# Nanobody variants against Arabidopsis OGG1

The target was the N-glycosylase/DNA lyase OGG1 from Arabidopsis thaliana.

Target sequence: MKRPRPTSQPSISSTVKPPLSPPVTPILKQKLHRTGTPKWFPLKLTHTELTLPLTFPTGQTFRWKKTGAIQYSGTIGPHLVSLRQRPGDDAVSYCVHCSTSPKSAELALLDFLNAEISLAELWSDFSKKDPRFGELARHLRGARVLRQDPLECLIQFLCSSNNNIARITKMVDFVSSLGLHLGDIDGFEFHQFPSLDRLSRVSEEEFRKAGFGYRAKYITGTVNALQAKPGGGNEWLLSLRKVELQEAVAALCTLPGVGPKVAACIALFSLDQHSAIPVDTHVWQIATNYLLPDLAGAKLTPKLHGRVAEAFVSKYGEYAGWAQTLLFIAELPAQKTLLQSFSQPINKLDESAEVNETSCDTLKP

Starting nanobody, numbered sequentially rather than by an antibody scheme: QVQLVESGGGLVQPGGSLRLSCAASGFTFSSYEMTWVRQAPGKGPEWIANISTAGNTMYDDSTEGRFTISRDNAKNTLYLQMTSLKPEDTALYYCARQGQAEYTDIEPFDVRGPGTQVTVSS

Folding the sequences together gives this model.
Amino acid sequence: MKRPRPTSQPSISSTVKPPLSPPVTPILKQKLHRTGTPKWFPLKLTHTELTLPLTFPTGQTFRWKKTGAIQYSGTIGPHLVSLRQRPGDDAVSYCVHCSTSPKSAELALLDFLNAEISLAELWSDFSKKDPRFGELARHLRGARVLRQDPLECLIQFLCSSNNNIARITKMVDFVSSLGLHLGDIDGFEFHQFPSLDRLSRVSEEEFRKAGFGYRAKYITGTVNALQAKPGGGNEWLLSLRKVELQEAVAALCTLPGVGPKVAACIALFSLDQHSAIPVDTHVWQIATNYLLPDLAGAKLTPKLHGRVAEAFVSKYGEYAGWAQTLLFIAELPAQKTLLQSFSQPINKLDESAEVNETSCDTLKP
Amino acid sequence: QVQLVESGGGLVQPGGSLRLSCAASGFTFSSYEMTWVRQAPGKGPEWIANISTAGNTMYDDSTEGRFTISRDNAKNTLYLQMTSLKPEDTALYYCARQGQAEYTDIEPFDVRGPGTQVTVSS
């Protein structure tokens, strides 16, 4: 049954409630073109430069969906695209479902993927600096750091405090629904991320009713702070790509709900700050196991965030955030299970080695 | 001092129902968002549902429509009503207190209980 769109007439009733505006197609200078049966084209990225399950469902973005056994879909500005990687194919393929033009969608996709940065070169450098990285990298190739829109990244990571990927995704889906609907793929709705102005029309109470909890105050407060920036909040955020990391983090931390970890996420995933290290409990464990063993057993404190970040940069250099991202991905449940089949858990191997006595024959020299 | 203790797990047939409880002590229960999480053997933790201080709820897609989170602030108790249980729901279920990010994005301690086992098997 079809229902009329609720926005066709303003309400004059005695009970006035600010409506959530439905997404509207802009009557602006750029029109969106939709494709019902899109064609697939190769990207210039091989599977060793981009592996979809090691890039999209890993906590750097929450707006990309698995839309098939080998397919992920998401939006980049006004463009709705899918990526897939067939077994045996060398290159990742893409298609465009909605865009301002196919050429602009391709350019936006390559920019979003940081395609000008070679993983092969970075990982070769990291492996020389740390053979343990080299061992992990052999099994987890193609884990890229994305280059997201700064506003989009900021709002996503405001949802991330004290939270898990699944719940963050539900919150981000709600925020995305405030933007222009671009299409449906595999039962998922895809929207252009809402503008700052659109976000400003959602109250704290509306976010709380949608299940955001205390994060509702941070989102509305941050939107208000950004709208107050001279020259505009989007422009202010973009300007942070051009300053030193410490200055970018300090600027971001003036926003409600943004502390050092969230600021580092935004810096790394949207502001070209390739040495930023988002420190959470998983990264702390990695750091105390590999970089700062004298702090094993100590409790993570705000002062120690800086120590951890410095240790990563000292070890891996100006792209330390990319190295940390792989190490973080290696700790996710799916990758952890796979990696245990290639590496030897200390406790299990100690028991197995005792039983096997394989070194043993001794002979062992 | 802060403590969460789950109960109500057990063995149940597919299609059956269970109600889990989580008794909270040592903190002002009504001031915190609360969460149910489950973990099957050999798998990572899986978030199920969250309930705010005001009673607003959010559910993972796999349990929405089948599970209901609720709280009784007078009894300092969190509940999970589970219906239409499937073998895939077999896991250790535990409750957790959400941290208050208002003071830091360095996560304050998430307090969790030891969990209660739910086994769905014919």
């Amino acid at each position: 049954m079809k229902r009329p769109r609720p926005t066709s007439q303003p309400s004059i009733s005695s009970t006035v409630k600010p409506p959530l505006s439905p997404p509207v197609t802009p009557i602006l200078k750029q029109k969106l073109h939709r494709t019902g049966t899109p064609k697939w084209f190769p990207l210039k990225l091989t599977h060793t430069e981009l592996t979809l399950p090691l890039t999209f469902p890993t906590g750097q973005t929450f707006r990309w969906k698995k839309t098939g056994a080998i397919q992920y879909s998401g939006t980049i500005g006004p463009h709705l695209v899918s990526l897939r990687q067939r077994p045996g194919d060398d290159a990742v393929s893409y298609c465009v479902h909605c865009s301002t033009s196919p050429k602009s969608a391709e350019l936006a996709l390559l920019d979003f993927l940081n395609a000008e940065i070679s993983l092969a070169e970075l990982w070769s450098d990291f492996s020389k600096k740390d053979p343990r990285f080299g061992e992990l990298a052999r099994h987890l190739r193609g884990a890229r750091v994305l280059r997201q829109d700064p506003l989009e990244c900021l709002i996503q990571f405001l949802c991330s405090s004290n939270n898990n990927i699944a719940r963050i995704t539900k919150m981000v889906d709600f925020v995305s629904s405030l933007g222009l609907h671009l299409g449906d793929i595999d039962g998922f709705e895809f929207h252009q991320f809402p503008s700052l102005d659109r976000l400003s029309r959602v109250s704290e109470e509306e976010f709380r009713k949608a299940g955001f909890g205390y994060r509702a105050k941070y989102i509305t407060g941050t939107v208000n702070a950004l709208q107050a920036k001279p020259g505009g909040g989007n422009e202010w955020l973009l300007s942070l790509r051009k300053v030193e990391l410490q200055e970018a983090v300090a600027a971001l931390c003036t926003l409600p709900g943004v502390g050092p970890k969230v600021a580092a996420c935004i810096a790394l995933f949207s502001l070209d700050q390739h040495s930023a290290i988002p420190v959470d409990t998983h990264v702390w464990q990695i750091a105390t196991n590999y970089l700062l063993p004298d702090l094993a057993g100590a409790k993570l404190t705000p002062k120690l965030h800086g120590r951890v970040a410095e240790a990563f940069v000292s070890k891996y250099g100006e792209y330390a955030g990319w190295a940390q991202t792989l190490l973080f991905i290696a700790e996710l449940p799916a990758q952890k299970t796979l990696l245990q089949s290639f590496s030897q858990p200390i406790n299990k191997l100690d028991e197995s080695a005792e039983v096997n006595e394989t070194s043993c024959d001794t002979l062992k020299p | 001092q802060v403590q969460l203790v789950e109960s109500g797990g057990g063995l149940v047939q597919p299609g059956g129902s269970l109600r889990l409880s989580c008794a909270a002590s040592g903190f002002t229960f009504s001031s915190y968002e609360m969460t149910w999480v489950r973990q099957a053997p050999g798998k990572g933790p899986e978030w199920i549902a969250n309930i705010s201080t005001a009673g607003n709820t959010m559910y993972d897609d796999s349990t929405e429509g089948r599970f209901t989170i609720s709280r009784d602030n007078a009894k300092n108790t969190l509940y999970l009503q589970m219906t239409s249980l499937k073998p895939e729901d077999t896991a250790l279920y535990y409750c957790a207190r959400q941290g208050q990010a208002e003071y830091t994005d360095i996560e304050p301690f998430d307090v969790r209980g030891p969990g209660t086992q739910v086994t769905v098997s014919s």

All structures and binding outcomes here were predicted by computer, and none was measured at the bench.

1. Changing the binder's threonine 104 to asparagine, in CDR3, was predicted to be strongly deleterious compared with the starting design. Thr104 had made no consistent contact with OGG1, and the variant could not be placed reliably on the target, so the contacts did not explain the loss. The starting design remained the baseline.

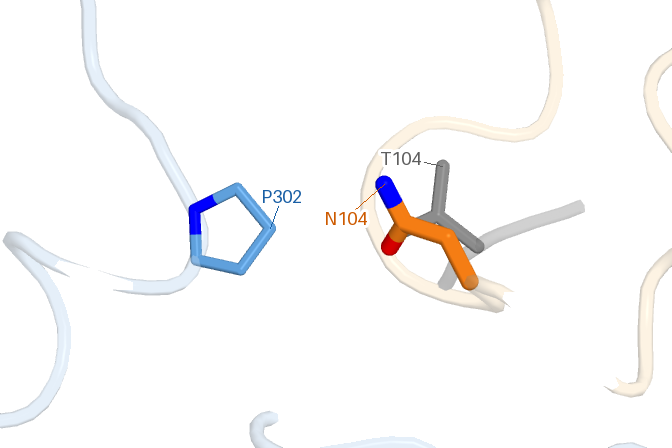
Threonine 104 to asparagine is shown with target Pro302, with the old side chain in gray, the new one in orange and the target in blue. These views use one predicted model apiece and draw its polar contacts as dashes; the text counts only contacts that most of the models share.

2. With threonine 104 to alanine at the same CDR3 position, predicted binding was essentially unchanged. Where threonine had lacked a regular partner, the alanine methyl group rested against target Ser161 and Val262. The nanobody also moved, gaining hydrogen bonds from its Gln39 and the Gly42 backbone to target Glu357, and from its Gln98 to target Arg167. These additions brought no net advantage, and the change was not kept.

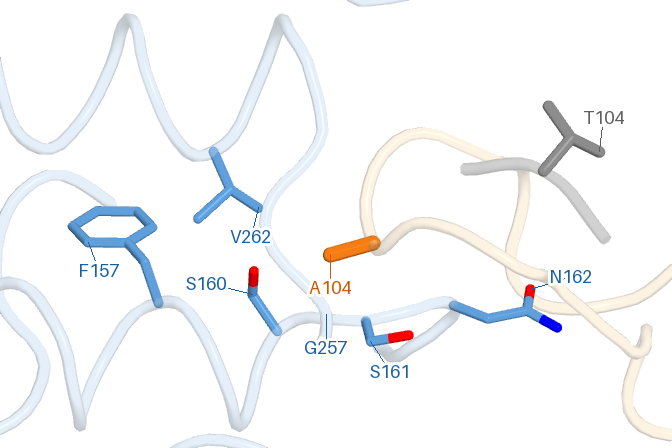
Threonine 104 to alanine is shown near target Ser161, Asn162 and Val262, with the old binder laid onto the new pose.

3. Aspartate 105 to serine, also in CDR3, was predicted to be neutral. The aspartate had lain against target Lys261 and hydrogen bonded to the backbone of Lys261 and Val262. In a shifted pose, serine instead met the target loop at Ser161 and Asn162, bonding to both the backbone and side chain of Asn162. One set of polar contacts may simply have compensated for the other. The baseline kept Asp105.

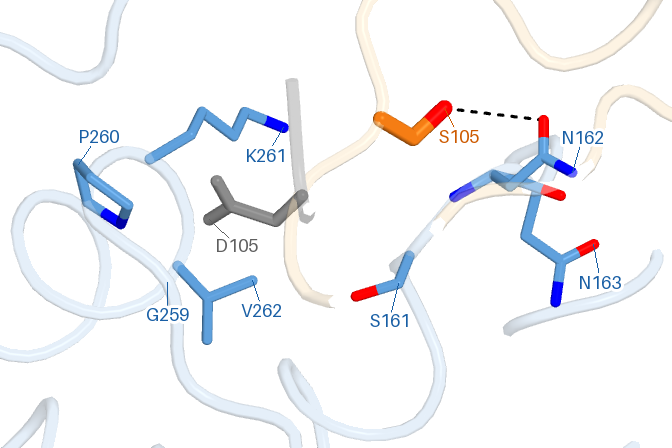
Aspartate 105 to serine is shown with target Ser161, Asn162, Lys261 and Val262.

4. Changing threonine 104 to glycine was predicted to strengthen binding. Threonine had held no lasting contact, and glycine only grazed target Ser161 and Asn162. Its neighbours gained as the pose adjusted, however: the binder's Ala101 backbone hydrogen bonded to target Asn162, and its Asp105 settled against target Asp280. Glycine allows backbone shapes that are harder for other residues to adopt, which may be why it helped where alanine and asparagine had not. This variant became the baseline.

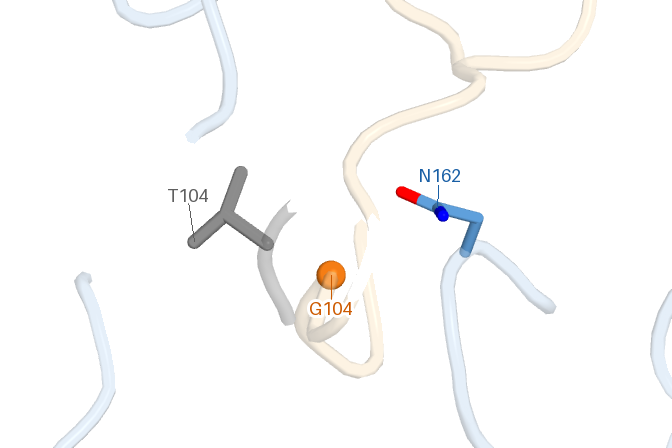
Threonine 104 to glycine is shown beside target Asn162, with the old binder superimposed on the new pose.

5. Two CDR2 changes, asparagine 56 to serine and methionine 58 to valine, together made the modelled interaction much weaker. Asn56 had contacted the target's helical residues Arg208 and Lys209, with a hydrogen bond to the Arg208 backbone. Met58 had nestled against target Lys170, Met171 and Gly211. Both replacements were shorter and might have failed to reach those partners, but the variant gave no dependable complex to inspect. Neither change could be blamed alone, and both were dropped.

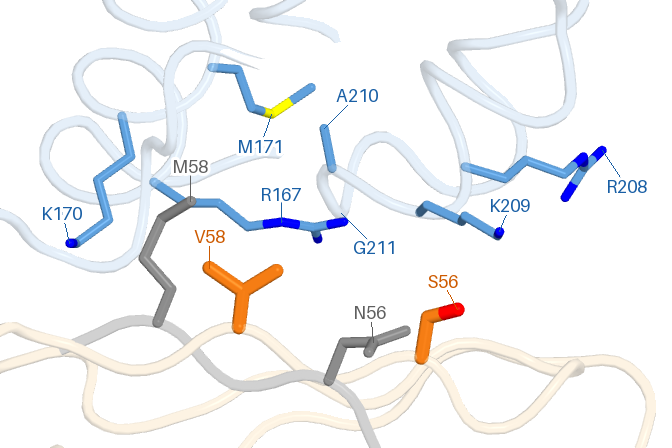
Asparagine 56 to serine and methionine 58 to valine are shown with target Lys170, Met171, Arg208, Lys209 and Gly211.

6. Pairing asparagine 50 to glutamine with asparagine 56 to glutamate, both in CDR2, left predicted binding about the same. Gln50 preserved the contact and hydrogen bond with target Arg167. Glu56 formed a salt bridge with target Arg208, replacing the backbone hydrogen bond and giving up the contact with Lys209. As the binder moved, its gains included a contact between its Glu33 and target Tyr214, but its Glu64 lost a salt bridge to target Lys170. The gains and losses appeared to cancel, and the baseline stood.

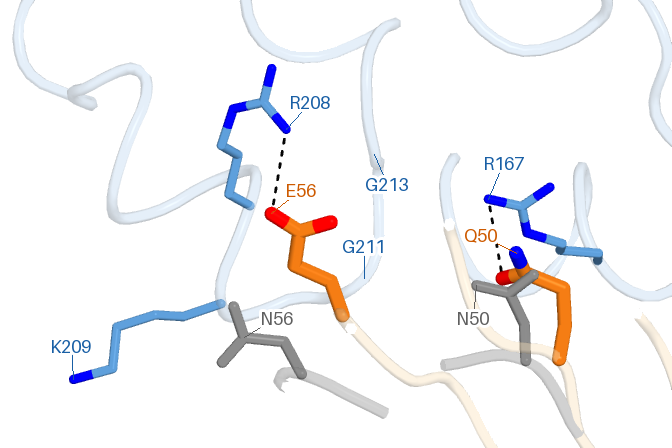
Asparagine 50 to glutamine and asparagine 56 to glutamate are shown with target Arg167, Arg208 and Lys209.

7. Methionine 58 to arginine in CDR2, combined with aspartate 110 to histidine in CDR3, was expected to hurt binding substantially. Asp110 had no persistent partner on the target, whereas Met58 had touched target Lys170, Met171 and Gly211. A positive charge beside Lys170 was a plausible problem. That remained an inference, since the variant's placement was uncertain and the histidine could also have contributed. Neither change was carried forward.

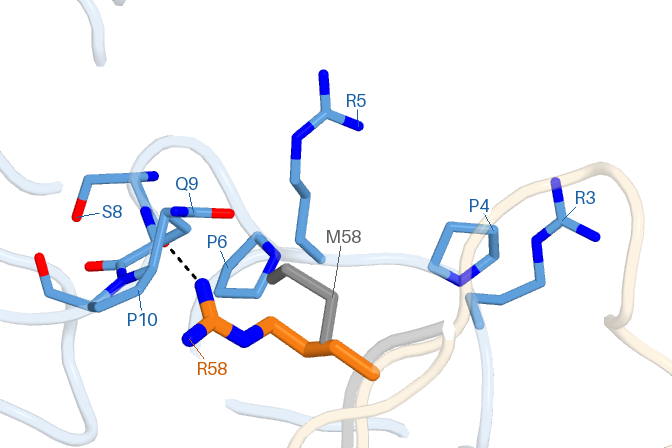
Methionine 58 to arginine is shown with target Arg3, Pro4, Arg5 and Pro6, with the old binder laid onto the new pose.

8. Serine 52 to threonine and asparagine 56 to aspartate, both in CDR2, were together predicted to be strongly beneficial. Ser52 had made no regular contact, but threonine, with its extra methyl group, reached target Gly211 and Gly213, whose lack of side chains allows a close approach. Asp56 stayed against target Arg208 and Lys209, trading the backbone hydrogen bond for a salt bridge with Lys209. The pose shifted as well, so that the binder's Tyr103 met target Leu300 and its Asp105 gained hydrogen bonds with target Asn163 and Thr281. Closer fit and complementary charge could both have helped, but their shares could not be separated. The pair joined Gly104 in the baseline.

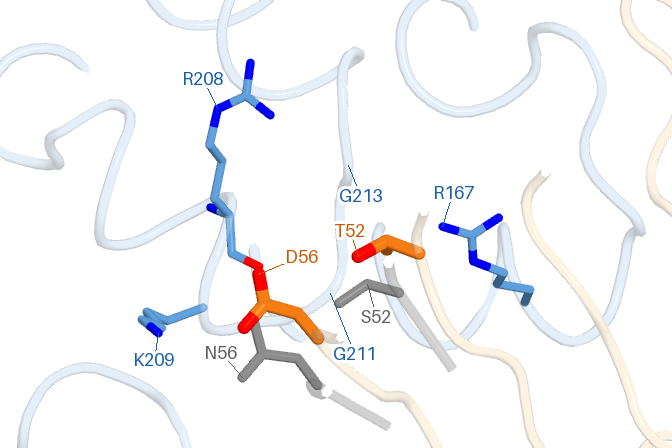
Serine 52 to threonine and asparagine 56 to aspartate are shown with target Arg208, Lys209, Gly211 and Gly213.

9. Changing proline 108 to methionine in CDR3 was predicted to be neutral. Proline had lain along the target's Asn162, Asn163 and Asn164, while the longer, flexible methionine reached target Thr281 instead. The binder's Tyr103 exchanged target Leu300 for Pro260, and its Asp105 lost hydrogen bonds to the backbones of target Asn162 and Thr281. The loop seemed able to tolerate this rearrangement without profiting from it, so Pro108 stayed.

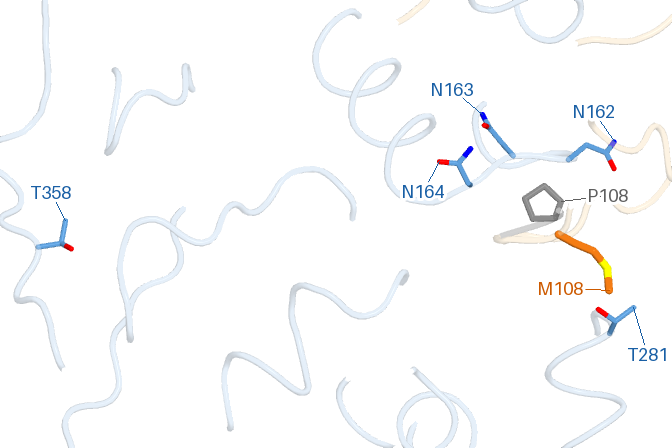
Proline 108 to methionine is shown with target Asn162, Asn163, Asn164 and Thr281.

10. With alanine 101 to asparagine and glutamate 107 to isoleucine, both in CDR3, predicted binding was effectively unchanged. Position 101 kept its hydrogen bond to target Asn162, which used the binder's backbone. Glu107 had touched target Asn164 and Ile165 and bonded to the backbones of Asn163 and Ile165, while isoleucine retained only the contact with Ile165. Elsewhere, the binder's Gln98 gained contacts along target Asn162 to Asn164, and its Asn50 lost the hydrogen bond to target Arg167. Hydrophobic contact and the Gln98 gains may have offset the lost bonds. The baseline was retained.

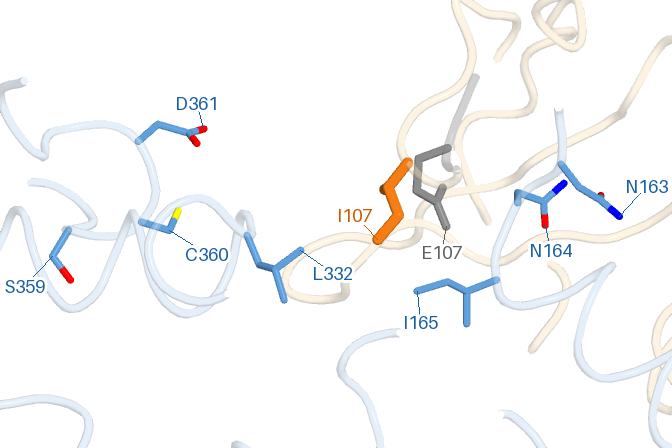
Glutamate 107 to isoleucine is shown with target Asn163, Asn164 and Ile165.

11. Asparagine 50 to threonine in CDR2, together with alanine 101 to serine in CDR3, improved predicted binding. Thr50 still leaned on target Arg167 but lacked the hydrogen bond that asparagine had made. Ser101 formed the same backbone hydrogen bond to target Asn162 as alanine had. The pose moved, but the contacts offered no clear reason for the gain, and neither change could be credited alone. Both went into the baseline.

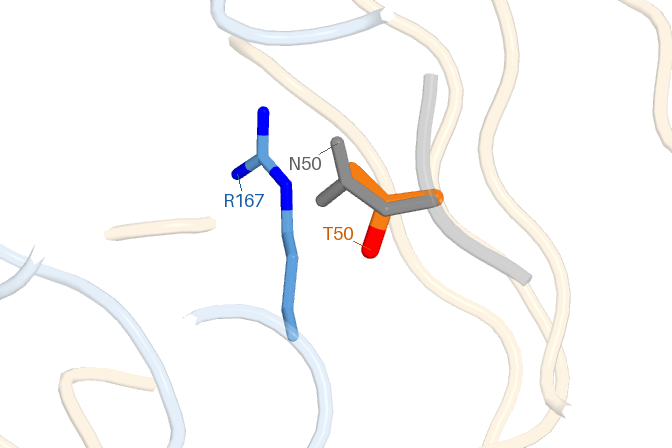
Asparagine 50 to threonine is shown beside target Arg167.

12. Aspartate 56 to glutamate in CDR2 left the modelled interaction about as strong as before. The longer acid still lay against target Arg208 and Lys209, but the salt bridge to Lys209 was gone. In the altered pose, the binder's Val37, Pro45 and Trp47 met target Leu363, while CDR3 lost contacts with target Asp280 and His282. This suggested that the particular salt bridge was dispensable, or at least replaceable. Asp56 was kept.

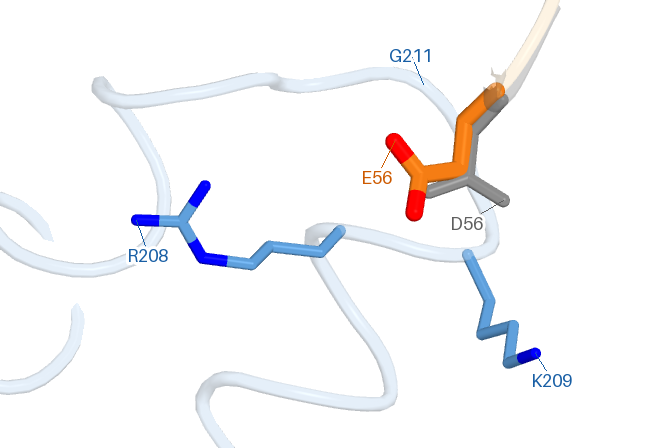
Aspartate 56 to glutamate is shown with target Arg208, Lys209 and Gly211.

13. Changing methionine 58 to glutamate in CDR2 greatly reduced predicted binding. Methionine had fitted against target Lys170, Met171 and Gly211. Glutamate still touched Lys170, formed a salt bridge with target Arg167, bonded to the Met171 backbone and contacted target Arg3, but it lost the close fit against Met171 and Gly211. The binder's Gln98 and Pro108 also lost contacts with target Asn162 and Asn164, respectively. The site probably suited a long nonpolar side chain, with the new polar bonds failing to repay the cost of stripping water from a charge. Met58 stayed in the baseline.

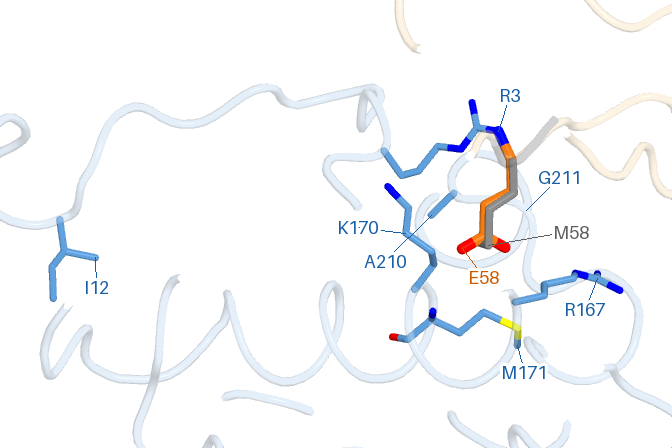
Methionine 58 to glutamate is shown with target Arg3, Arg167, Lys170, Met171 and Gly211.

14. Isoleucine 106 to glutamine in CDR3 was predicted to be neutral. Isoleucine had sat against target Ser160 and Ile165, with its backbone hydrogen bonded to target His282. Glutamine only brushed the surrounding target residues, including Phe157, Ser160 and Ile165. The binder moved, bringing its Met58 against target Phe212 while its Glu107 lost contacts with target Asn163 and Asn164. Gains elsewhere may have masked the looser local fit, and the change was not adopted.

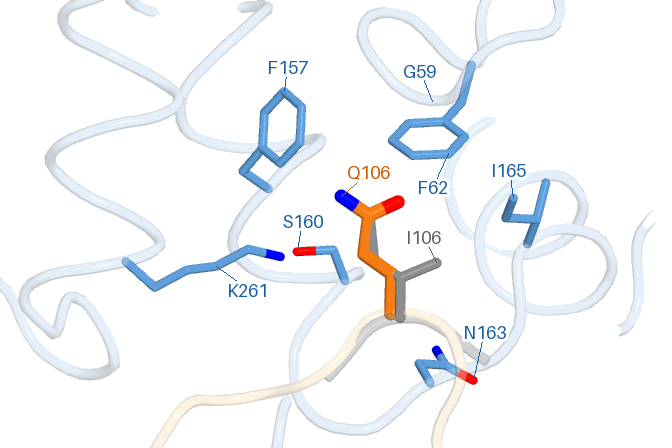
Isoleucine 106 to glutamine is shown with target Phe157, Ser160, Asn163 and Ile165.

The best design overall was variant 11, with a confidently modelled interface and predicted binding far stronger than at the start. It carried asparagine 50 to threonine, serine 52 to threonine, asparagine 56 to aspartate, alanine 101 to serine and threonine 104 to glycine.

Final sequence: QVQLVESGGGLVQPGGSLRLSCAASGFTFSSYEMTWVRQAPGKGPEWIATITTAGDTMYDDSTEGRFTISRDNAKNTLYLQMTSLKPEDTALYYCARQGQSEYGDIEPFDVRGPGTQVTVSS

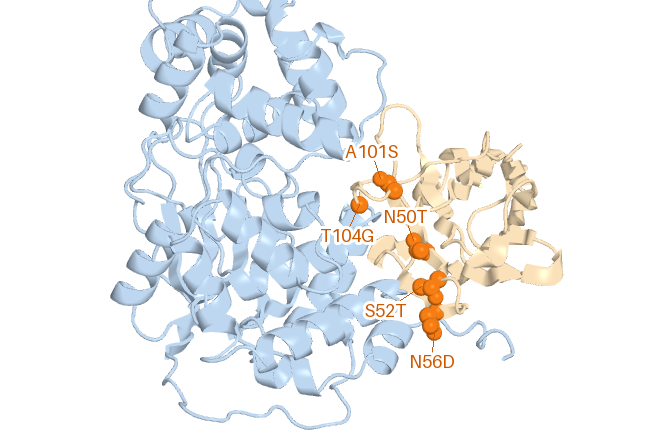
The whole final complex is shown with the target in pale blue, the binder in pale orange and the side chains that differ from the start as orange spheres.

Taken together, the predictions favored acidic side chains facing the target's basic helices. The binder's Glu33 paired with target Arg167 and Arg215, and its Asp61 with target Lys170, while its Trp47 lay across target Asn164, Ala166, Arg167 and Lys170. Those three positions were never varied. In CDR2, the preferred combination was threonine at 50 and 52, an acid at 56 and methionine at 58. Position 58 looked like the one to leave alone: every variant that replaced it was predicted to bind far more weakly, although only glutamate was tested by itself.

In CDR3, the predictions favored a backbone able to hydrogen bond along target Asn162 and Asn163, through binder positions 101, 104, 105 and 107. Glycine was preferred at 104, and asparagine was the residue to avoid there. The side chains at 105 through 108 tolerated the replacements tried, consistent with an interface that relied heavily on loop shape. Extra salt bridges, or new contacts with the ends of the target chain, were not enough on their own to signal stronger predicted binding.